The target is a protein from Phlebotomus sand flies that contains the C-terminal domain of translation elongation factor IF5A. Its binding site combines a strand available for backbone pairing, a neighboring helix, and a patch of further strands and loops.

Target sequence: MTTFARRARISSLKVTDFVVLNNRPCRIVERYPNGHNKLFVAATDIFTGECTEQTIDVRERFDVPHVFTVHYKLVNISSEGTVTVLHRDGAVRTGLKLPDNALGEQIRKAFTECQEEGGLDVTVTQSMGEEHITSFGLWENDA

Starting minibinder, 64 residues: MRELSYKELIEILERYEPSIAKRVKKYPEGEFVAYLEDNFLFLYKKSKGIPYPYEGMDLRFYRR

Backbone model:
């Protein structure tokens, strides 16, 4: 699988589009003209939350990363924060880490407190060889 | 962690996850309790008056 979907001029990218900045997958959160042939661009790293702000020539080209989301059923959380998850196709996956932040704390609480018969769903976001759990919800199976 | 009003919750959900906003709107107001901590949204749904975890998301990933 290729790391990048395409290359694009910065002028063709809009708010909510993904862009590779400083070798990181980012989402554009703000852009506007800022001088002759210049765009102000603010973007946030989709995993770390680091914001970058730059003024960029409108003709400059950037890679657009692939960004994927996959749903898993949360099966187990180890004491070290390693999770075991189940894909809908039956594949079991180990080695994924619970986030060391407020989301991870709430996932652990939700997993303990979940009373829904189907259990807890976690969403894994993947881009540029990196992946993290980015959300949780109630697990729902297709009928 | 800041508790959100129903209005604030719907505004955030419509901005970041409209499908969840649509689902939440099907329930009476007061059925959900929502909190915002930094960039994380945590949503609880009441069962017999007791809130249980329903959804949690990192808003940095979702559309603005």

At the start, the binder's third strand pairs with the target, Gly56 with target Phe136 and Asp58 with target Thr134. Phe40 and Phe42, on the binder's second strand, rest against the target helix around Leu103. All complexes here are computed models, so structures and binding outcomes alike are predicted rather than measured.

The first step combines E55H, D58N, F61A and Y62M, which are predicted to make a far tighter binder. On the third strand, His55 hydrogen-bonds to the backbone of target Phe136, which Glu55 only grazed. Asn58 keeps the pairing with target Thr134 and adds a bond to the backbone of target Ile46. In the following loop, Ala61 sits against target Thr134, whereas Phe61 lay on Ile46, and position 62 trades a bond to target Ser135 for a backbone bond to Arg27. The pose shifts, and no single substitution can take the credit. All four are carried forward as the running best.

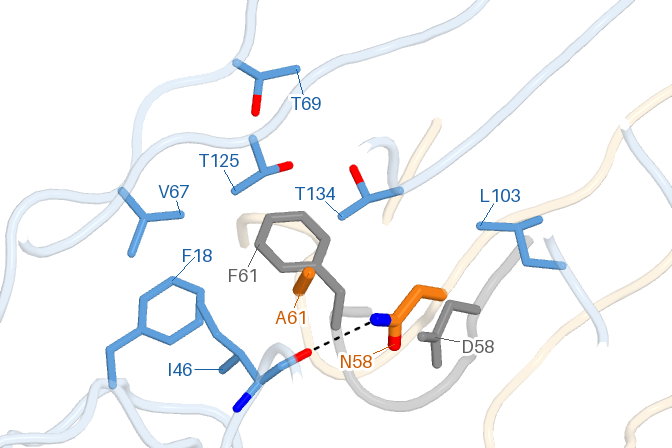
F61A and D58N near target Ile46, Thr125 and Thr134, with old side chains in gray, new ones in orange and target residues in blue. In every panel, a dashed line is a polar contact in that particular model; the text counts only contacts that most of the models share.

Next come R15S and G56Q, and predicted binding trails far behind that of the running best. Arg15, in the binder's first helix, had no stable contact, while Gly56 paired with target Phe136. The variant has no reliable placement on the target. Suspicion falls on position 56, where glycine's lack of a side chain may permit a close approach.

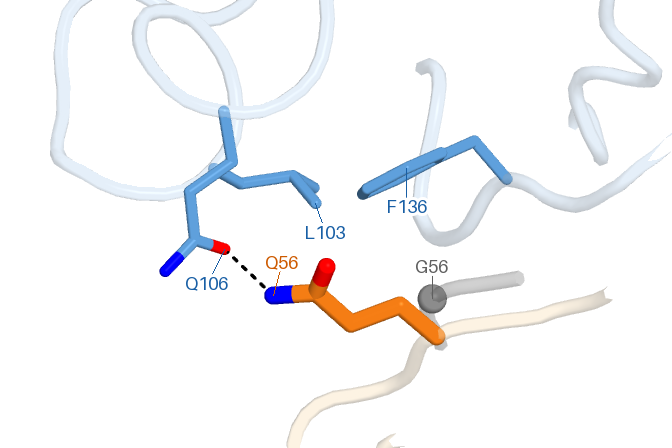
G56Q beside target Leu103, Gln106 and Phe136.

With F40N and G56M included, the binder is expected to underperform the running best by a wide margin. Again no dependable complex emerges. Asparagine removes the ring that lay on target Asn101 and Leu103, and methionine adds bulk where the strands pair. Either change could be responsible.

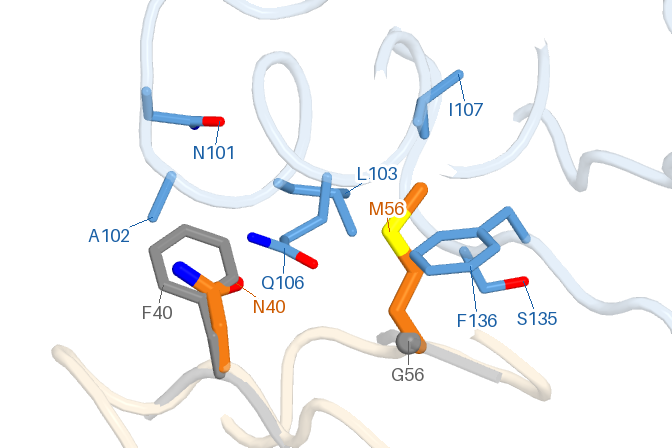
G56M and F40N, overlaid on the earlier pose, near target Asn101, Leu103 and Phe136.

Once R60A and A61R are in the sequence, computed affinity is much lower. Binder Arg60 lay along target Ile46 and Gly49 and bonded through its backbone to Arg27; Ala60 touches target Val29 instead. Arg61 leaves target Thr134 for Cys51 and a salt bridge with Glu53. The pose shifts and the loop loses its bonds to target Arg27 and Val67, a cost that the new charge pairing apparently cannot cover.

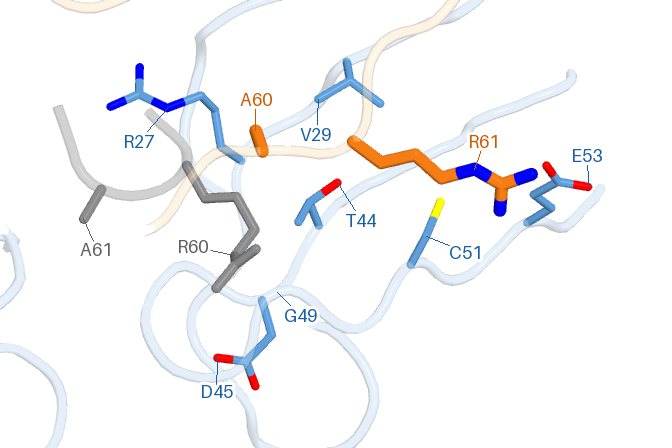
R60A and A61R among target Arg27, Val29, Cys51 and Glu53.

The reversion H55E makes the binder, by prediction, looser than the running best. The histidine's hydrogen bond to the backbone of target Phe136 disappears, and glutamate only brushes Phe136 and Gly137. A charged carboxylate cannot donate a hydrogen bond as histidine can, which may contribute. Because the substitution stands alone, it suggests that His55 supplied part of the first step's gain.

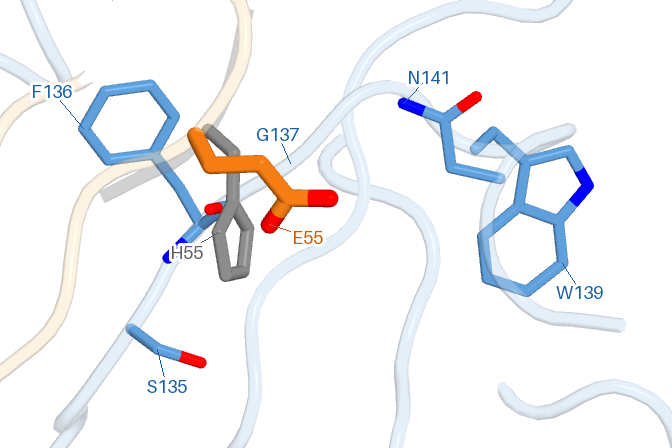
H55E next to target Phe136 and Gly137.

Modeled binding by the Y52R variant surpasses that of the running best. Tyr52, on the binder's third strand, scarcely reached Glu113 of the target helix, whereas the long, positively charged arginine forms a salt bridge with it. Binder Tyr54 also gains a hydrogen bond to target Glu140. Charge complementarity is the likely benefit, and Y52R joins the running best.

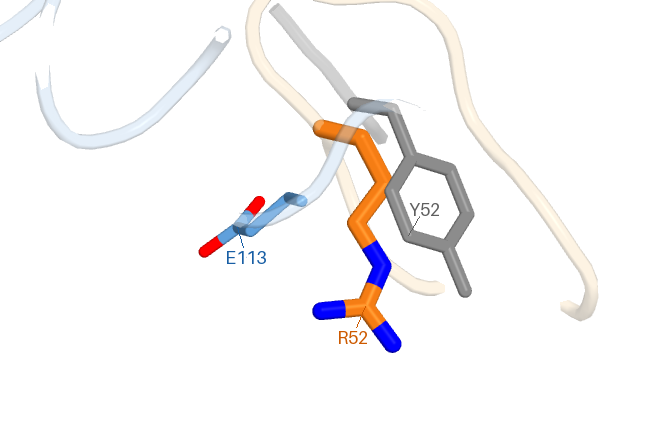
Y52R and target Glu113.

As long as G56R and R60F are included, the binder is predicted to fall far short of the running best. No trustworthy pose is found. Previously, binder Gly56 paired with target Phe136, and the Arg60 side chain bonded to the backbone of target Asp45, which a phenylalanine ring cannot do. The two effects cannot be separated here.

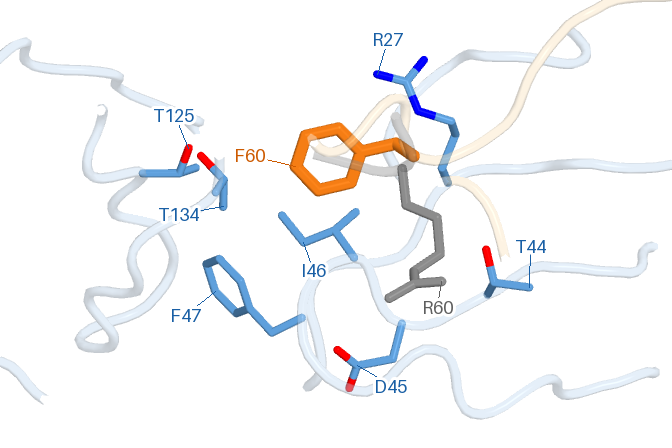
R60F, overlaid on the earlier pose, near target Arg27, Asp45 and Ile46.

With G56Y alone in the sequence, expected affinity is much lower. The binder again lacks a credible placement, and this time the glycine's replacement is the only possible cause. Glutamine, methionine, arginine and tyrosine differ in chemistry but are all sizable, so the simplest inference is that there is no room for them where the binder pairs with target Phe136.

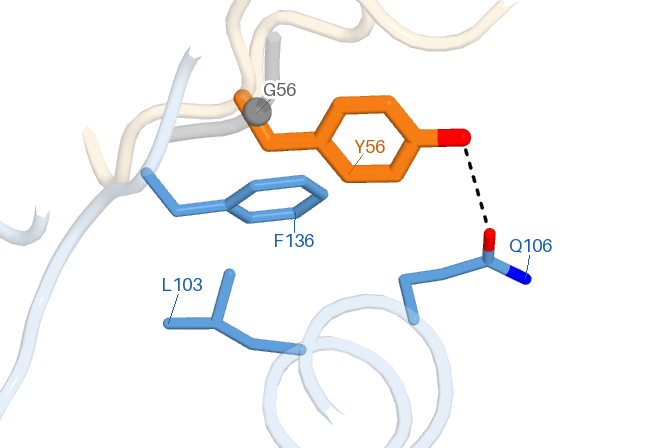
G56Y beside target Leu103, Gln106 and Phe136.

A61P is predicted to make the binder far looser than the running best. Ala61 rested on target Thr134, but proline holds no lasting contact. The pose shifts, and binder Tyr27 and Tyr54 lose their bonds to target Glu140, although new contacts form at target Trp139. Proline restricts the backbone and may prevent the loop from following the target surface.

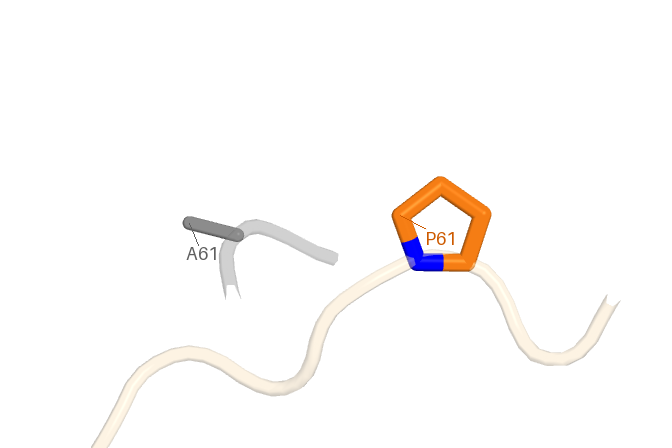
A61P, with the old binder overlaid on the new pose and no target residue near enough to draw.

Computed binding by the variant with M57Y and A61T lags far behind that of the running best. Tyr57 lies on target Ser135 as methionine did, and Thr61 adds target Ile46 and Thr125 to the alanine's contact with Thr134. Elsewhere, binder Arg23 loses its bond to target Leu138, and binder Arg63 its packing on target Val67. These mixed changes do not explain so large a drop.

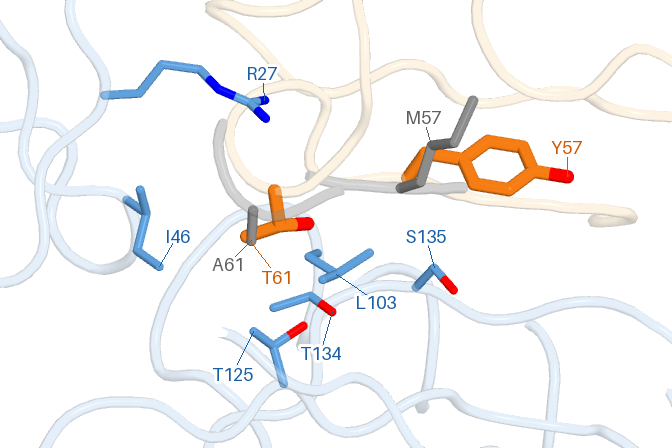
A61T and M57Y near target Ile46, Thr125, Thr134 and Ser135.

Carrying F40L, P53H, M62K and R63N, the binder is expected to underperform the running best. Leu40 stays on target Leu103 but exchanges Asn101 for Ala102. His53 keeps the proline's packing and adds hydrogen bonds to target Gln106 and Glu113. Lys62 preserves the backbone bond to target Arg27, while Asn63 no longer packs against target Val67. Binder Tyr54 also loses its packing on target Leu138, so lost nonpolar contact may outweigh the new bonds, though no one substitution can be blamed.

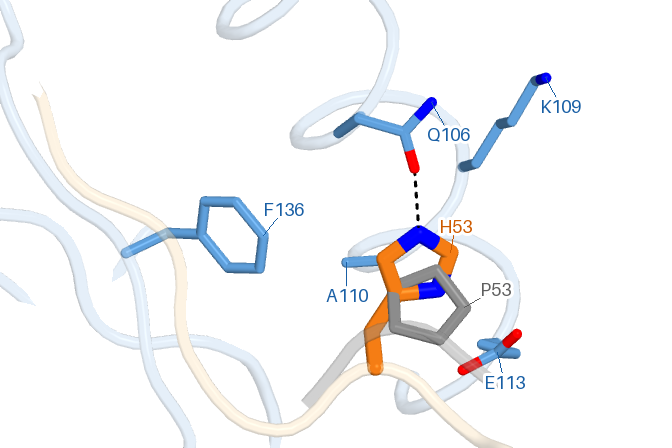
P53H among target Gln106, Lys109, Ala110, Glu113 and Phe136.

Once H55I and R60L are present, predicted affinity is about unchanged. Ile55 gives up the hydrogen bond to target Phe136. Leu60 loses the arginine's bond to target Asp45 but keeps the backbone bond to Arg27 and lies against Arg27, Thr44 and Ile46. An aliphatic chain may therefore suffice at 60, and the bond at 55 may be dispensable, unless a gain is masking a loss. Neither substitution is kept.

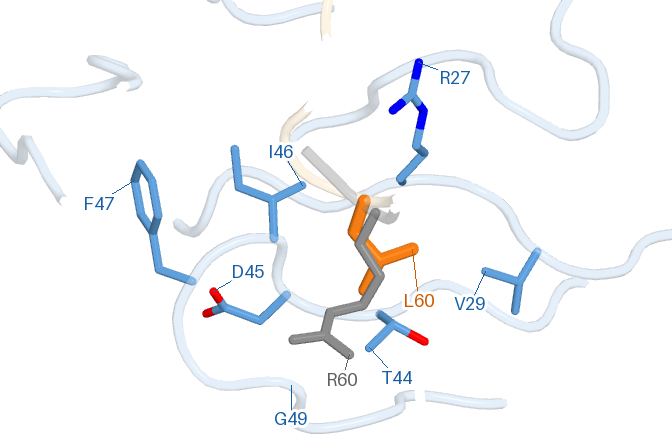
R60L near target Arg27, Thr44 and Ile46.

M57L likely leaves the modeled binder neither tighter nor looser than the running best. Methionine rested on target Ser135, whereas the shorter, branched leucine only skims Leu103, Thr134 and Ser135. That packing seems either minor or offset by gains elsewhere, such as a backbone bond from binder Leu59 to target Arg27. Met57 stays.

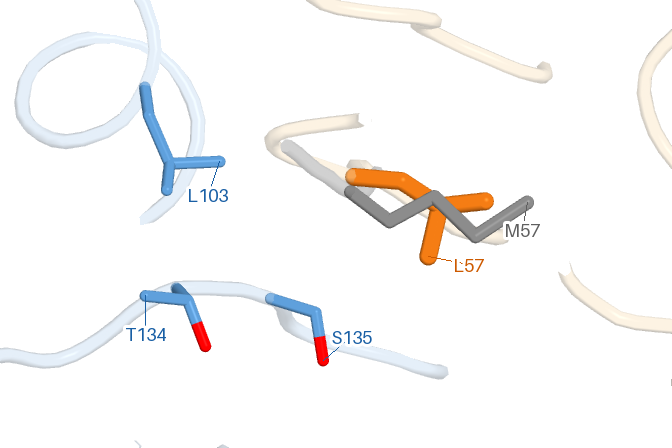
M57L beside target Leu103, Thr134 and Ser135.

Predicted binding by the variant with P51L and R63P exceeds that of the running best. Position 51, on the binder's third strand, has no stable contact before or after. Pro63 gives up the arginine's bond to the backbone of target Val67 but nestles against Phe18, Val67 and now Thr69, a largely nonpolar patch suited to its ring. Binder Glu17 also gains a bond to target Ser135. Removing a proline from a strand could help as well, so the credit cannot be divided, and both substitutions are carried forward.

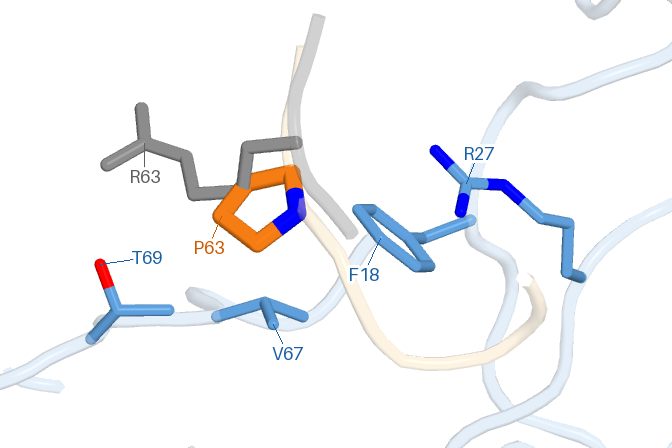
R63P near target Phe18, Arg27, Val67 and Thr69.

With R23W and N58R included, the binder is expected to bind far more weakly than the running best. Position 23, in the binder's second helix, makes only glancing contact either way. Arg58 abandons the asparagine's bonds to target Thr134 and Ile46 and reaches the backbone of Phe47 and Thr48 instead. The pose shifts and the bonds to target Glu140 vanish. Disrupted strand pairing is a plausible cause, though N58R is not tested alone.

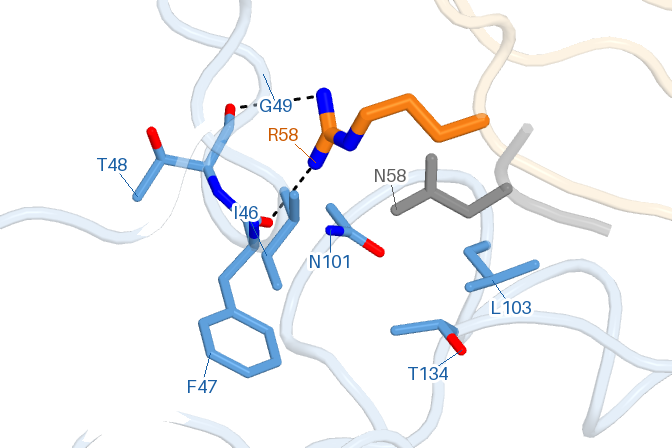
N58R among target Ile46, Phe47, Thr48 and Thr134.

Once L59K is in the sequence, computed affinity is lower. Leu59, in the binder's loop, bonded through its backbone to target Arg27, which lysine hardly touches. Since the lost bond belongs to the main chain, the effect is probably indirect, perhaps because a positive side chain is unwelcome near the arginine.

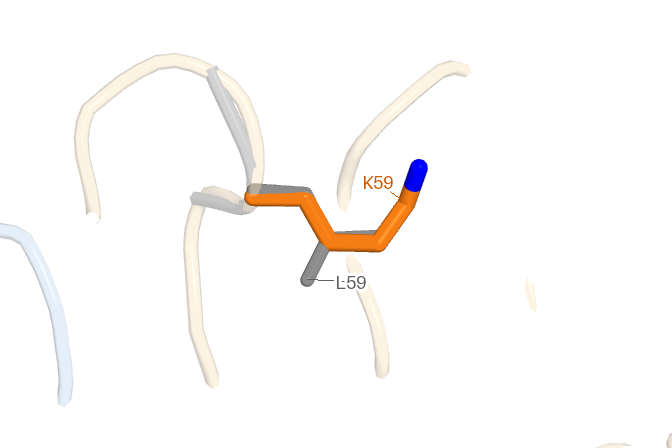
L59K, with no target residue near enough to draw.

Y54S is predicted to make the binder looser than the running best. Serine retains the backbone pairing with target Leu138 but loses the tyrosine's packing on Leu138 and Glu140 and its hydrogen bond to Glu140. Both side chains carry a hydroxyl, so the ring's surface and reach appear to be what matter.

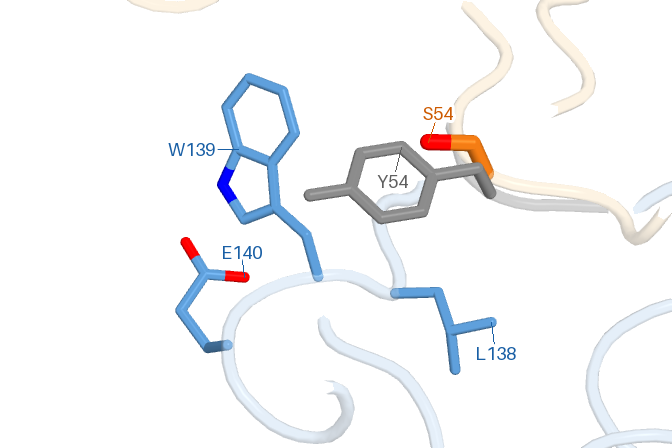
Y54S beside target Leu138, Trp139 and Glu140.

Modeled binding by the variant with R15K, F42I, N58G and R60Q falls far below that of the running best, and no convincing pose remains. Binder Arg15 had no settled contact, but Phe42 covered target Ala102, Leu103 and Gln106, and binder Asn58 and Arg60 both engaged target Ile46. A smaller side chain at 42 and a flexible glycine in the paired strand could each do harm, but their shares are unknown.

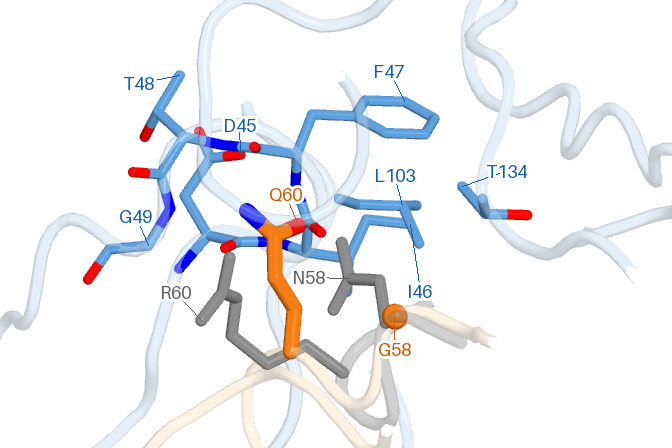
R60Q and N58G, overlaid on the earlier pose, near target Ile46, Gly49 and Thr134.

The best design overall carries P51L, Y52R, E55H, D58N, F61A, Y62M and R63P, and is predicted to bind far better than the start, with a confidently modeled interface.

Final sequence: MRELSYKELIEILERYEPSIAKRVKKYPEGEFVAYLEDNFLFLYKKSKGILRPYHGMNLRAMPR

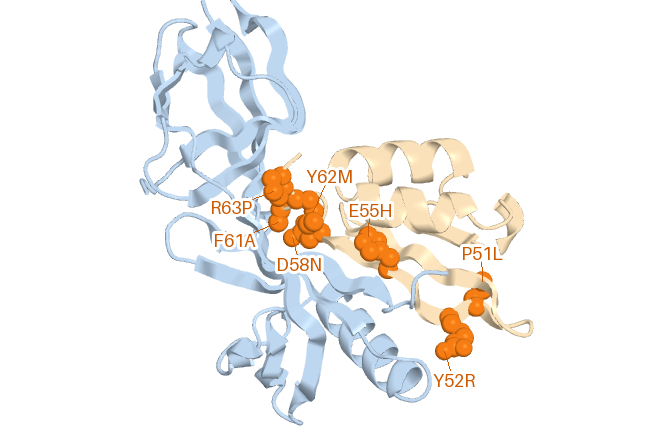
The final complex, with the target in pale blue, the binder in pale orange and side chains that differ from the start as orange spheres.

For this target, the predictions favor a binder strand whose positions 54, 56 and 58 pair with target Leu138, Phe136 and Thr134. They favor tyrosine at 54, glycine at 56, asparagine at 58, and histidine over glutamate at 55. Binder Phe40, Phe42 and Pro53 supply nonpolar surface against the target helix. Arginine is preferred to tyrosine at 52, although its salt bridge to target Glu113 is not among the final model's contacts. In the binder's loop, the favored arrangement has backbone bonds to target Arg27 from Leu59, Arg60 and Met62, a small alanine at 61, and a proline at 63 against target Phe18 and Val67.

The changes most clearly disfavored are bulk at binder position 56, proline at 61, lysine at 59, glutamate at 55 and loss of the ring at 54. Replacements of binder Phe40, Phe42 or Asn58 also fare poorly, though they are seen only in combinations. New contacts count for little in these predictions when they come at the expense of the paired strand or the loop that follows it.